# Tuning a minibinder against a pyridoxamine 5'-phosphate oxidase domain protein

A phenylalanine in a surface loop was the landmark of this site, offering an aromatic ring between a glycine and an aspartate. It belonged to the target, a pyridoxamine 5'-phosphate oxidase N-terminal domain-containing protein from Actinomycetes. Every structure and outcome described here was computed rather than measured.

Target sequence: MTATPDAADRTPTDSHPTAPDPTDPGRAAAGPRTAAQRRADTEHRLTHDVDAWVATVDDAATPRLTVLSFLWDGSTLLLSTASASPAGRNLATNATVQVGIGRTRDVVLVGGTVEVVDRDTLSAQEGDAFAVKTGFDPRTIRSAYAYYRVRPVTVQAWREEDELAGRWLMRDGVWLA

Starting binder sequence: EFSEEDEAAFDQILEEMDDADLRRIARKGGEAAKAALEEFLRENFPDLSDQIIEAFVEDFLDAHDLARILRA

Co-folded model of the target and the binder:
């Protein structure tokens, strides 16, 4: 029997005005975003941000964290790196990935699974879209590069502690907002 | 055009470097990017010949030709 975690105990309807936090002078003026705003902001960031932190793991459970450029197609993130690189080697043997976009106080976190896509089988349209967005065309490099398609399973988006409630935008591969 | 030795050296570079660092230098463009990338690689791979480093840099920079990519 597993204990069900309590829902966030903020059941409510009752808001307390909170004094400004004097230790965070850069805090945005508005309170927490609605779920719809967070979903739209997340889609915007996936569309326009070029680079993300990507965590991969080898067979010995050793993590690697590196920066890769990506393309968002509305459903998946497409990455590319050299097959010989540590991230490329990890993704060839362990198809689990975590992706971080933005800053630690304004973040999108994506957990997902990875399919390796040979650059010779990627469609011309998607290869061109990747190159235009990222400024980099791995199809032209002599050394072996592959594409790595991330299918999201979880997505979180939040800025501050007042956005910890409702931070999950996707669970089990299903958008919640 | 590239020998087996050249390809092994290119893989050595790519095994050791974070892709984002090389790409950040490459996105500067032009002769400044070429010179900076060659110098960076010479510092990090002193056992590789200048010829190998220059060949890698030309191949890598061709993939980052932003003027050509964005012209479409």
């Amino acid at each position: 029997m597993t204990a069900t975690p309590d829902a966030a105990d903020r059941t409510p309807t009752d808001s307390h005005p909170t004094a400004p936090d004097p230790t965070d002078p850069g805090r945005a003026a508005a309170g927490p975003r609605t779920a719809a705003q967070r979903r739209a902001d997340t889609e915007h960031r996936l569309t326009h941000d070029v680079d993300a932190w990507v965590a991969t793991v080898d067979d010995a459970a050793t993590p690697r964290l590196t920066v890769l450029s990506f393309l968002w197609d509305g459903s998946t993130l497409l990455l590319s790196t050299a097959s010989a690189s540590p991230a490329g080697r990890n993704l060839a043997t362990n198809a689990t990935v975590q992706v971080g976009i933005g800053r630690t106080r304004d973040v999108v976190l994506v957990g997902g699974t990875v399919e390796v896509v040979d650059r010779d089988t990627l469609s011309a349209q998607e290869g061109d879209a990747f190159a235009v967005k990222t400024g980099f065309d791995p199809r032209t490099i002599r050394s072996a590069y592959a594409y790595y398609r991330v299918r999201p399973v979880t997505v979180q988006a939040w800025r501050e502690e007042d956005e910890l409630a409702g931070r999950w935008l996707m669970r089990d591969g299903v958008w919640l907002a | 055009e590239f020998s087996e030795e050249d390809e092994a050296a290119f893989d050595q570079i790519l095994e050791e470097m974070d892709d984002a660092d090389l790409r950040r230098i490459a996105r500067k463009g032009g002769e400044a990017a070429k010179a900076a990338l060659e110098e960076f690689l010479r510092e990090n791979f002193p056992d590789l010949s200048d010829q190998i480093i220059e060949a890698f840099v030309e191949d890598f920079l061709d993939a980052h030709d932003l003027a050509r990519i964005l012209r479409a």

The binder was a helical protein of 72 residues. Its first helix lay against target Ala82 and Ala84, its second reached target Val67 and Ser69, and its fourth followed the stretch around that phenylalanine, Phe136. Each variant was made from the best design so far, the incumbent, and compared with it. All substitutions were in the binder.

## 1. Position 63

The first variant had glycine in place of Ala63, a fourth-helix residue that rested on target Phe136 and shared a backbone hydrogen bond with target Asp137. The predicted effect was negative, and the starting design stayed. Glycine kept that bond and added one to target Thr140, but lost the Phe136 contact, while binder Phe60 left target Ile141. The missing methyl group probably cost both packing and helix stability.

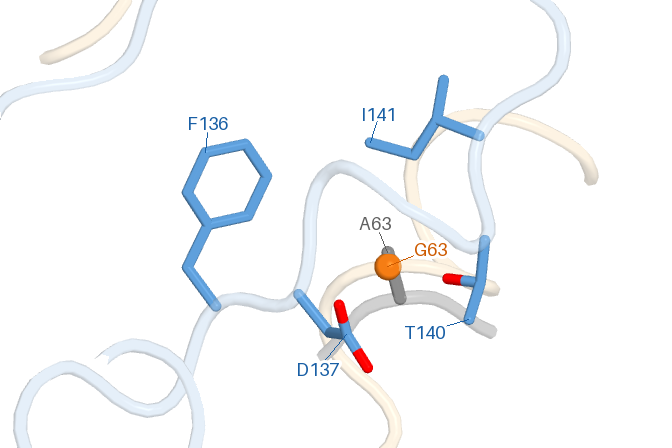
Glycine in place of Ala63 near target Phe136 and Asp137, with the old side chain gray, the new residue orange and target residues blue. In every panel, a dashed line is a polar contact in that particular model; the discussion ignores those that don't recur across predictions.

## 2. Positions 2, 15 and 18

This variant put aspartate in place of Phe2, methionine in place of Glu15 and tyrosine in place of Asp18. The first two had touched target Arg142 and Ala84, respectively, while Asp18 bonded to target Arg64 and Thr66. The predicted effect was strongly negative. No reliable arrangement of the complex emerged, perhaps partly because the salt bridge to Arg64 was removed.

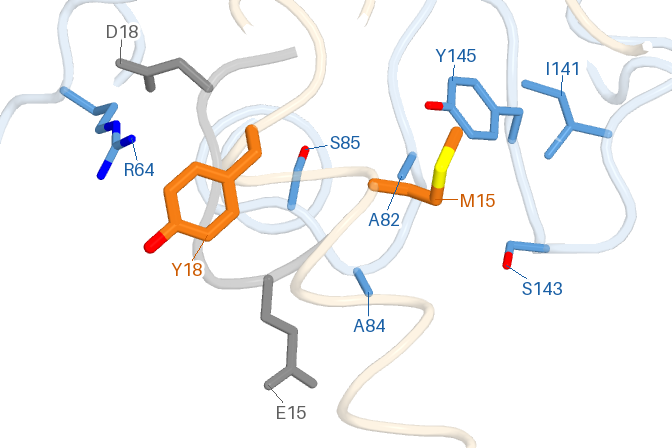
Methionine in place of Glu15 and tyrosine in place of Asp18, overlaid on the earlier pose near target Arg64 and Ala84.

## 3. Positions 7, 10, 15 and 59

Four substitutions came together: aspartate in place of both Glu7 and Glu15, glutamine in place of Phe10 and tyrosine in place of Asp59. Glu7 and Asp59 had engaged target Arg142, Glu15 met target Ala84, and Phe10 grazed target Ser143. Their predicted effect was sharply negative. The binder could not be placed with confidence, possibly because two partners of Arg142 changed at once.

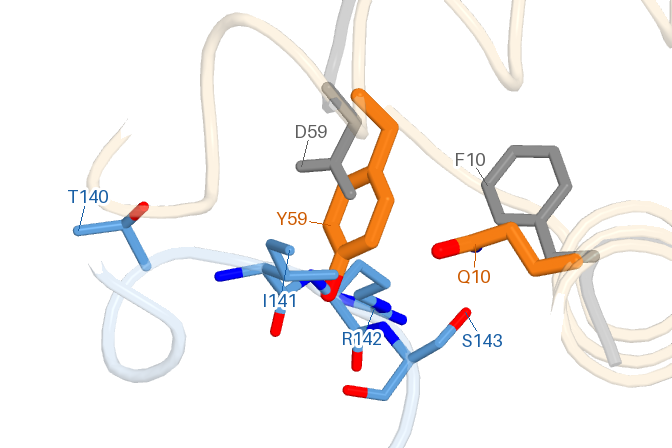
Tyrosine in place of Asp59 and glutamine in place of Phe10, overlaid on the earlier pose near target Arg142 and Ser143.

## 4. Position 20

Lysine went in place of Ala20, which sat against target Val67 from the second helix. This alone had a large negative predicted effect and left the binding geometry uncertain. A charged, flexible chain may have been a poor partner for the nonpolar valine.

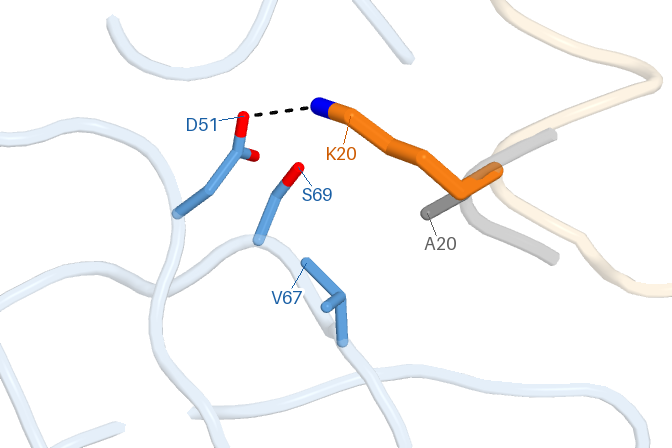
Lysine in place of Ala20, with target Asp51, Val67 and Ser69.

## 5. Positions 11, 23 and 63

Next came glutamate in place of Asp11, isoleucine in place of Arg23 and glutamine in place of Ala63. Asp11 had touched target Ala84, and the other two flanked target Phe136. The predicted effect was heavily negative, with no dependable pose. Glutamine may have crowded the close backbone approach at position 63, although it was not tested alone.

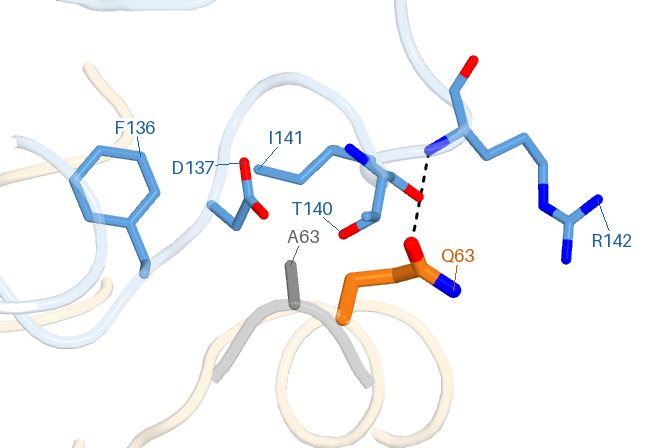
Glutamine in place of Ala63, with target Phe136, Asp137 and Ile141.

## 6. Position 64

Tryptophan was tried in place of His64, another fourth-helix neighbour of target Phe136. The predicted effect proved strongly negative. No trustworthy contacts could be read, but the double ring was plausibly too large for the space beside the loop.

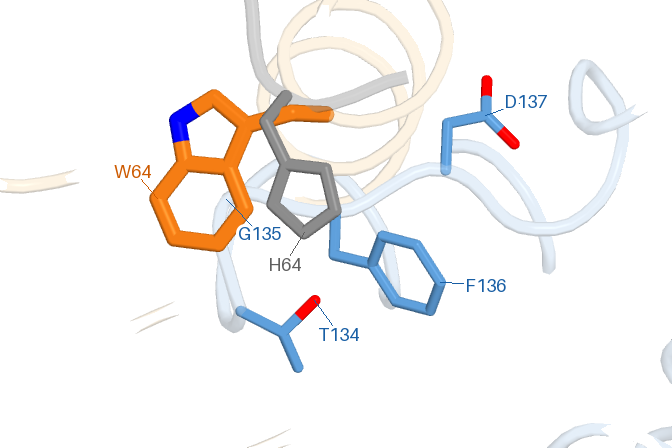
Tryptophan in place of His64, overlaid on the earlier pose near target Gly135 and Phe136.

## 7. Positions 18, 60 and 70

This variant carried serine in place of Asp18, leucine in place of Phe60 and lysine in place of Leu70. Asp18 had paired with target Arg64, Phe60 leaned on target Ile141, and Leu70 had no regular partner. A large negative predicted effect followed, and the pose was unresolved. Losing either the charge or the aromatic ring could have contributed.

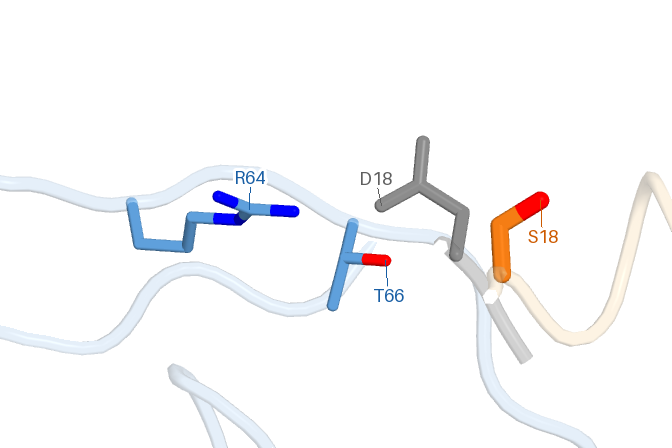
Serine in place of Asp18, overlaid on the earlier pose near target Arg64 and Thr66.

## 8. Positions 10, 19, 63 and 69

The substitutions were histidine in place of Phe10, glycine in place of Asp19, valine in place of Ala63 and leucine in place of Ile69. Their target neighbours had included Ser143, Tyr145, Phe136 and Val132, respectively. Together they had a severely negative predicted effect, yielding no convincing complex. Glycine and branched valine both suit helices poorly, which may have mattered.

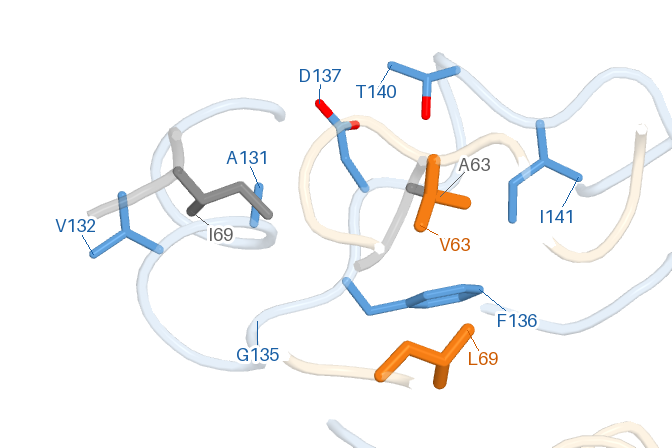
Valine in place of Ala63 and leucine in place of Ile69, with target Val132 and Phe136.

## 9. Position 14

Tyrosine went in place of Leu14, a first-helix residue lying on target Ala82. The predicted effect was positive, and this variant became the incumbent. Tyrosine kept the Ala82 contact, reached target Ser143 and Tyr145, and hydrogen-bonded to the latter. Its ring apparently preserved the nonpolar packing while carrying a hydroxyl to a partner beyond leucine's reach.

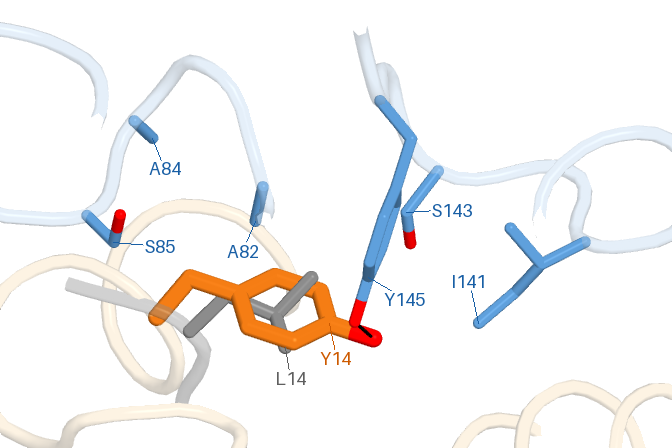
Tyrosine in place of Leu14, with target Ala82, Ser143 and Tyr145.

## 10. Position 23

Tyrosine was tried in place of Arg23, which touched target Phe136 and hydrogen-bonded to target Ser69 and the Thr134 backbone. Here the predicted effect was negative. The tyrosine found no lasting partner, binder Arg27 lost its salt bridge to target Asp51, and binder Ile69 left target Ala131 and Val132. The long, rigid side chain probably could not follow arginine's path to Phe136.

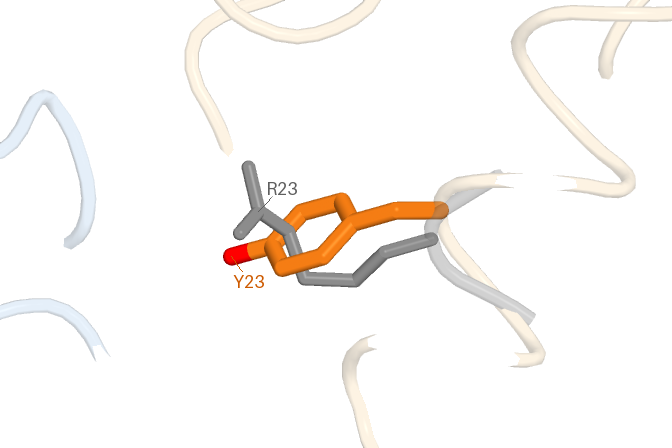
Tyrosine in place of Arg23, with the old binder overlaid on the new pose and no target residue near enough to draw.

## 11. Positions 17, 23 and 27

This variant combined leucine in place of Met17, glutamate in place of Arg23 and glutamine in place of Arg27. Met17 had no consistent target contact, whereas Arg23 reached target Ser69 and Phe136, and Arg27 paired with target Asp51. The predicted effect was strongly negative. The pose was unreliable, but trading two positive charges for a negative one near Asp51 may have introduced repulsion.

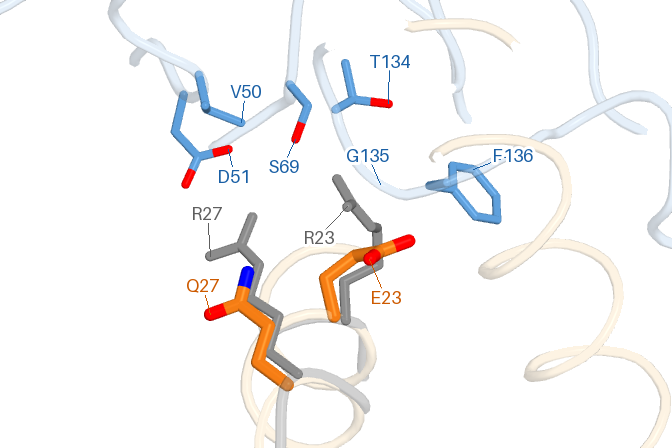
Glutamine in place of Arg27 and glutamate in place of Arg23, overlaid on the earlier pose near target Asp51 and Phe136.

## 12. Position 19

Tryptophan went in place of Asp19, which hydrogen-bonded to target Thr81 and Tyr145 from the start of the second helix. The result was a large negative predicted effect, with no well-defined docking. The bulky ring probably did not fit against these target strands.

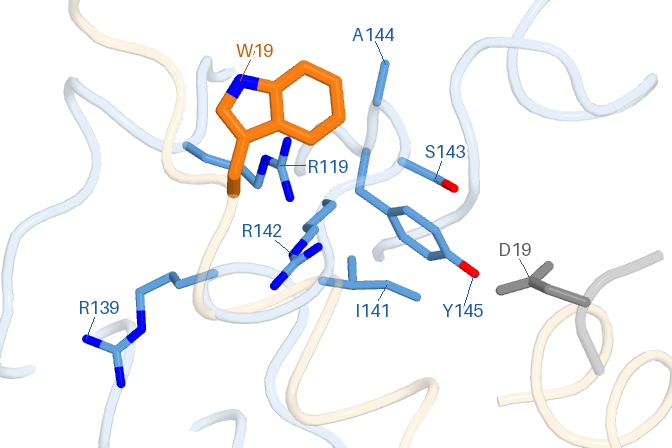
Tryptophan in place of Asp19, overlaid on the earlier pose near target Ser143 and Tyr145.

## 13. Positions 10, 63 and 64

Histidine in place of Phe10 accompanied isoleucine in place of Ala63 and valine in place of His64. Phe10 had brushed target Ser143, and the other two lay on target Phe136. The predicted effect was sharply negative, and no credible pose was found. Adjacent branched side chains may have disturbed the helix where it met the target's backbone.

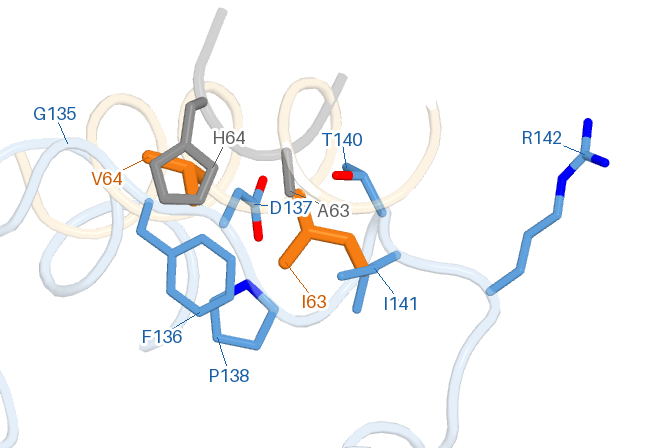
Isoleucine in place of Ala63 and valine in place of His64, overlaid on the earlier pose near target Phe136 and Asp137.

## 14. Position 68

Leucine was put in place of Arg68, a fourth-helix residue in only glancing contact with target Thr140. Its predicted effect was negative. Leucine made no persistent contact, and binder Ile69 lost target Val132, although binder Asp59 gained hydrogen bonds to target Ser143. These mixed changes did not clearly explain the result.

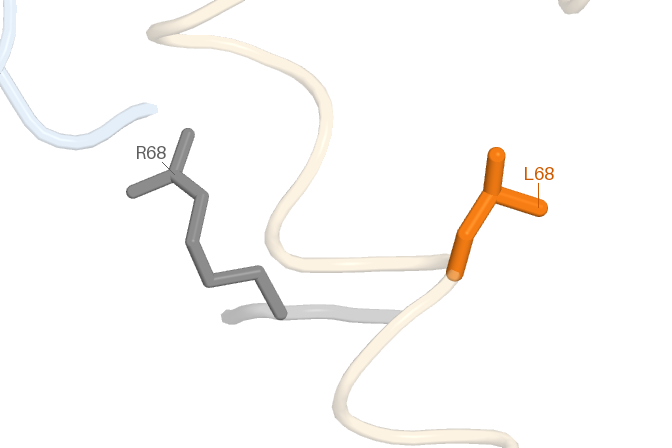
Leucine in place of Arg68, with the old binder overlaid on the new pose and no target residue near enough to draw.

## 15. Positions 2, 14 and 23

This variant had tyrosine in place of Phe2, glycine in place of Tyr14 and lysine in place of Arg23. Their target partners had included Arg142, Tyr145 and Phe136, respectively. The combined predicted effect was heavily negative, leaving the binder's placement in doubt. Removing the Tyr14 side chain was a likely cause, though not an isolated one.

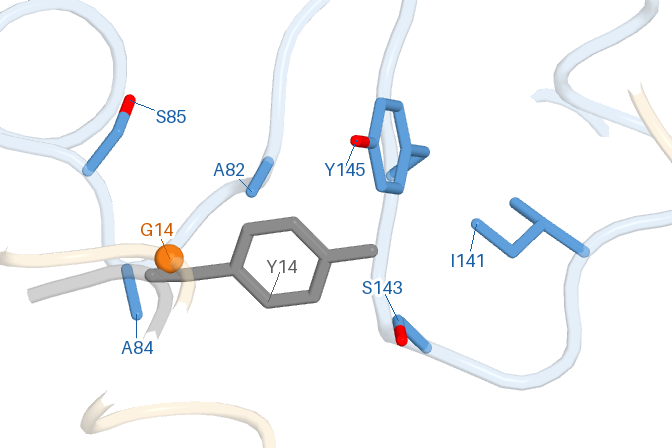
Glycine in place of Tyr14, with target Ala82, Ser143 and Tyr145.

## 16. Positions 20, 23, 60 and 66

The second helix received phenylalanine in place of Ala20 and histidine in place of Arg23; the fourth received tyrosine in place of Phe60 and alanine in place of Leu66. The old residues had rested on target Val67, Phe136, Ile141 and Gly135, respectively. The predicted effect was positive, so all four joined Tyr14 in the incumbent.

Phe20 covered target Asp51 as well as Val67. His23 lacked arginine's hydrogen bonds but stayed on target Phe136, where Tyr60 joined it. Ala66 met target Thr140, and binder Ala67 settled on target Ala131, Gly135 and Phe136 as binder Ile69 withdrew. Fuller packing around Phe136 and Val67 may have outweighed the lost bonds, but no single substitution could be credited.

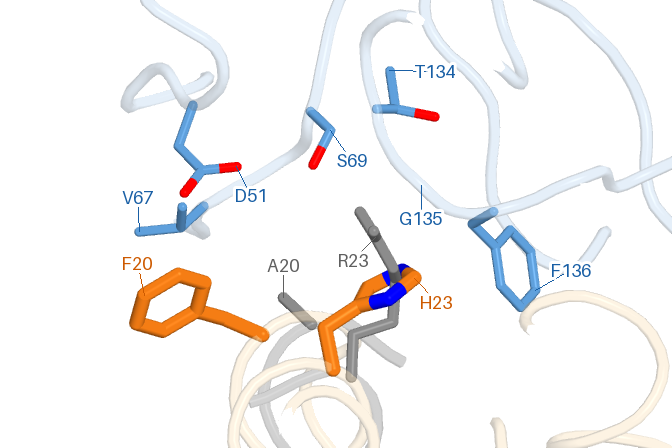
Histidine in place of Arg23 and phenylalanine in place of Ala20, with target Asp51, Val67 and Phe136.

## 17. Positions 19, 31 and 62

Isoleucine in place of Asp19 came with glutamine in place of Glu31 and glycine in place of Asp62. In the incumbent, Asp19 touched target Leu68 and hydrogen-bonded to target Thr81, Glu31 had no stable target contact, and Asp62 skimmed target Thr140. A positive predicted effect carried all three forward.

Ile19 lay against target Tyr145, and binder Ala63 gained contact with target Ile141, while contacts at positions 31 and 62 were unchanged. A moderate nonpolar side chain may have suited the Tyr145 ring, though removing three negative charges could also have helped.

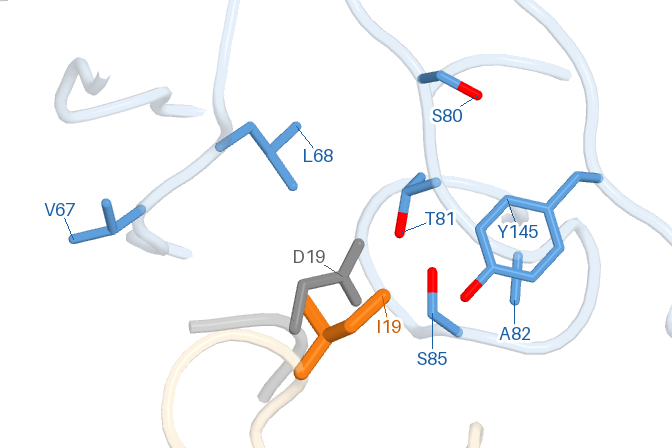
Isoleucine in place of Asp19, with target Leu68, Thr81 and Tyr145.

## The resulting design and the target's preferences

Variant 17 was the best overall, with a confidently modelled interface and a large predicted improvement on the start. It carried the substitutions of variants 9, 16 and 17.

Final binder sequence: EFSEEDEAAFDQIYEEMDIFDLHRIARKGGQAAKAALEEFLRENFPDLSDQIIEAFVEDYLGAHDAARILRA

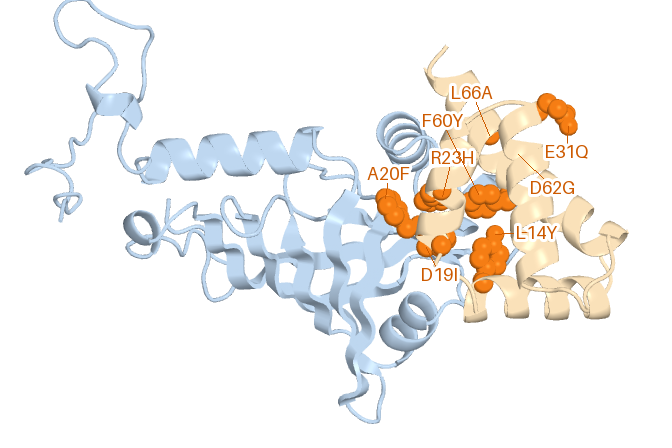
The whole final complex, with the target pale blue, the binder pale orange and side chains that differ from the start as orange spheres.

The predictions favored surrounding target Phe136 with rings and small residues: binder His23, Tyr60 and His64, alongside Ala63 and Ala67. At target Tyr145 they favored tyrosine at binder position 14, the only gain traced to a single substitution. Nonpolar Ile19 beside Tyr145 and Phe20 on target Val67 were favored as members of groups. Binder Phe2 and Asp59 remained against target Arg142, supplying aromatic packing and a backbone-directed hydrogen bond, although neither was tested alone.

The predictions disfavored tryptophan at binder positions 19 and 64, lysine at 20, tyrosine at 23, glycine at 63 and leucine at 68. Larger residues at 63 also fared poorly, always alongside other substitutions, so alanine remained the best-supported choice where the binder's backbone bonded to target Asp137.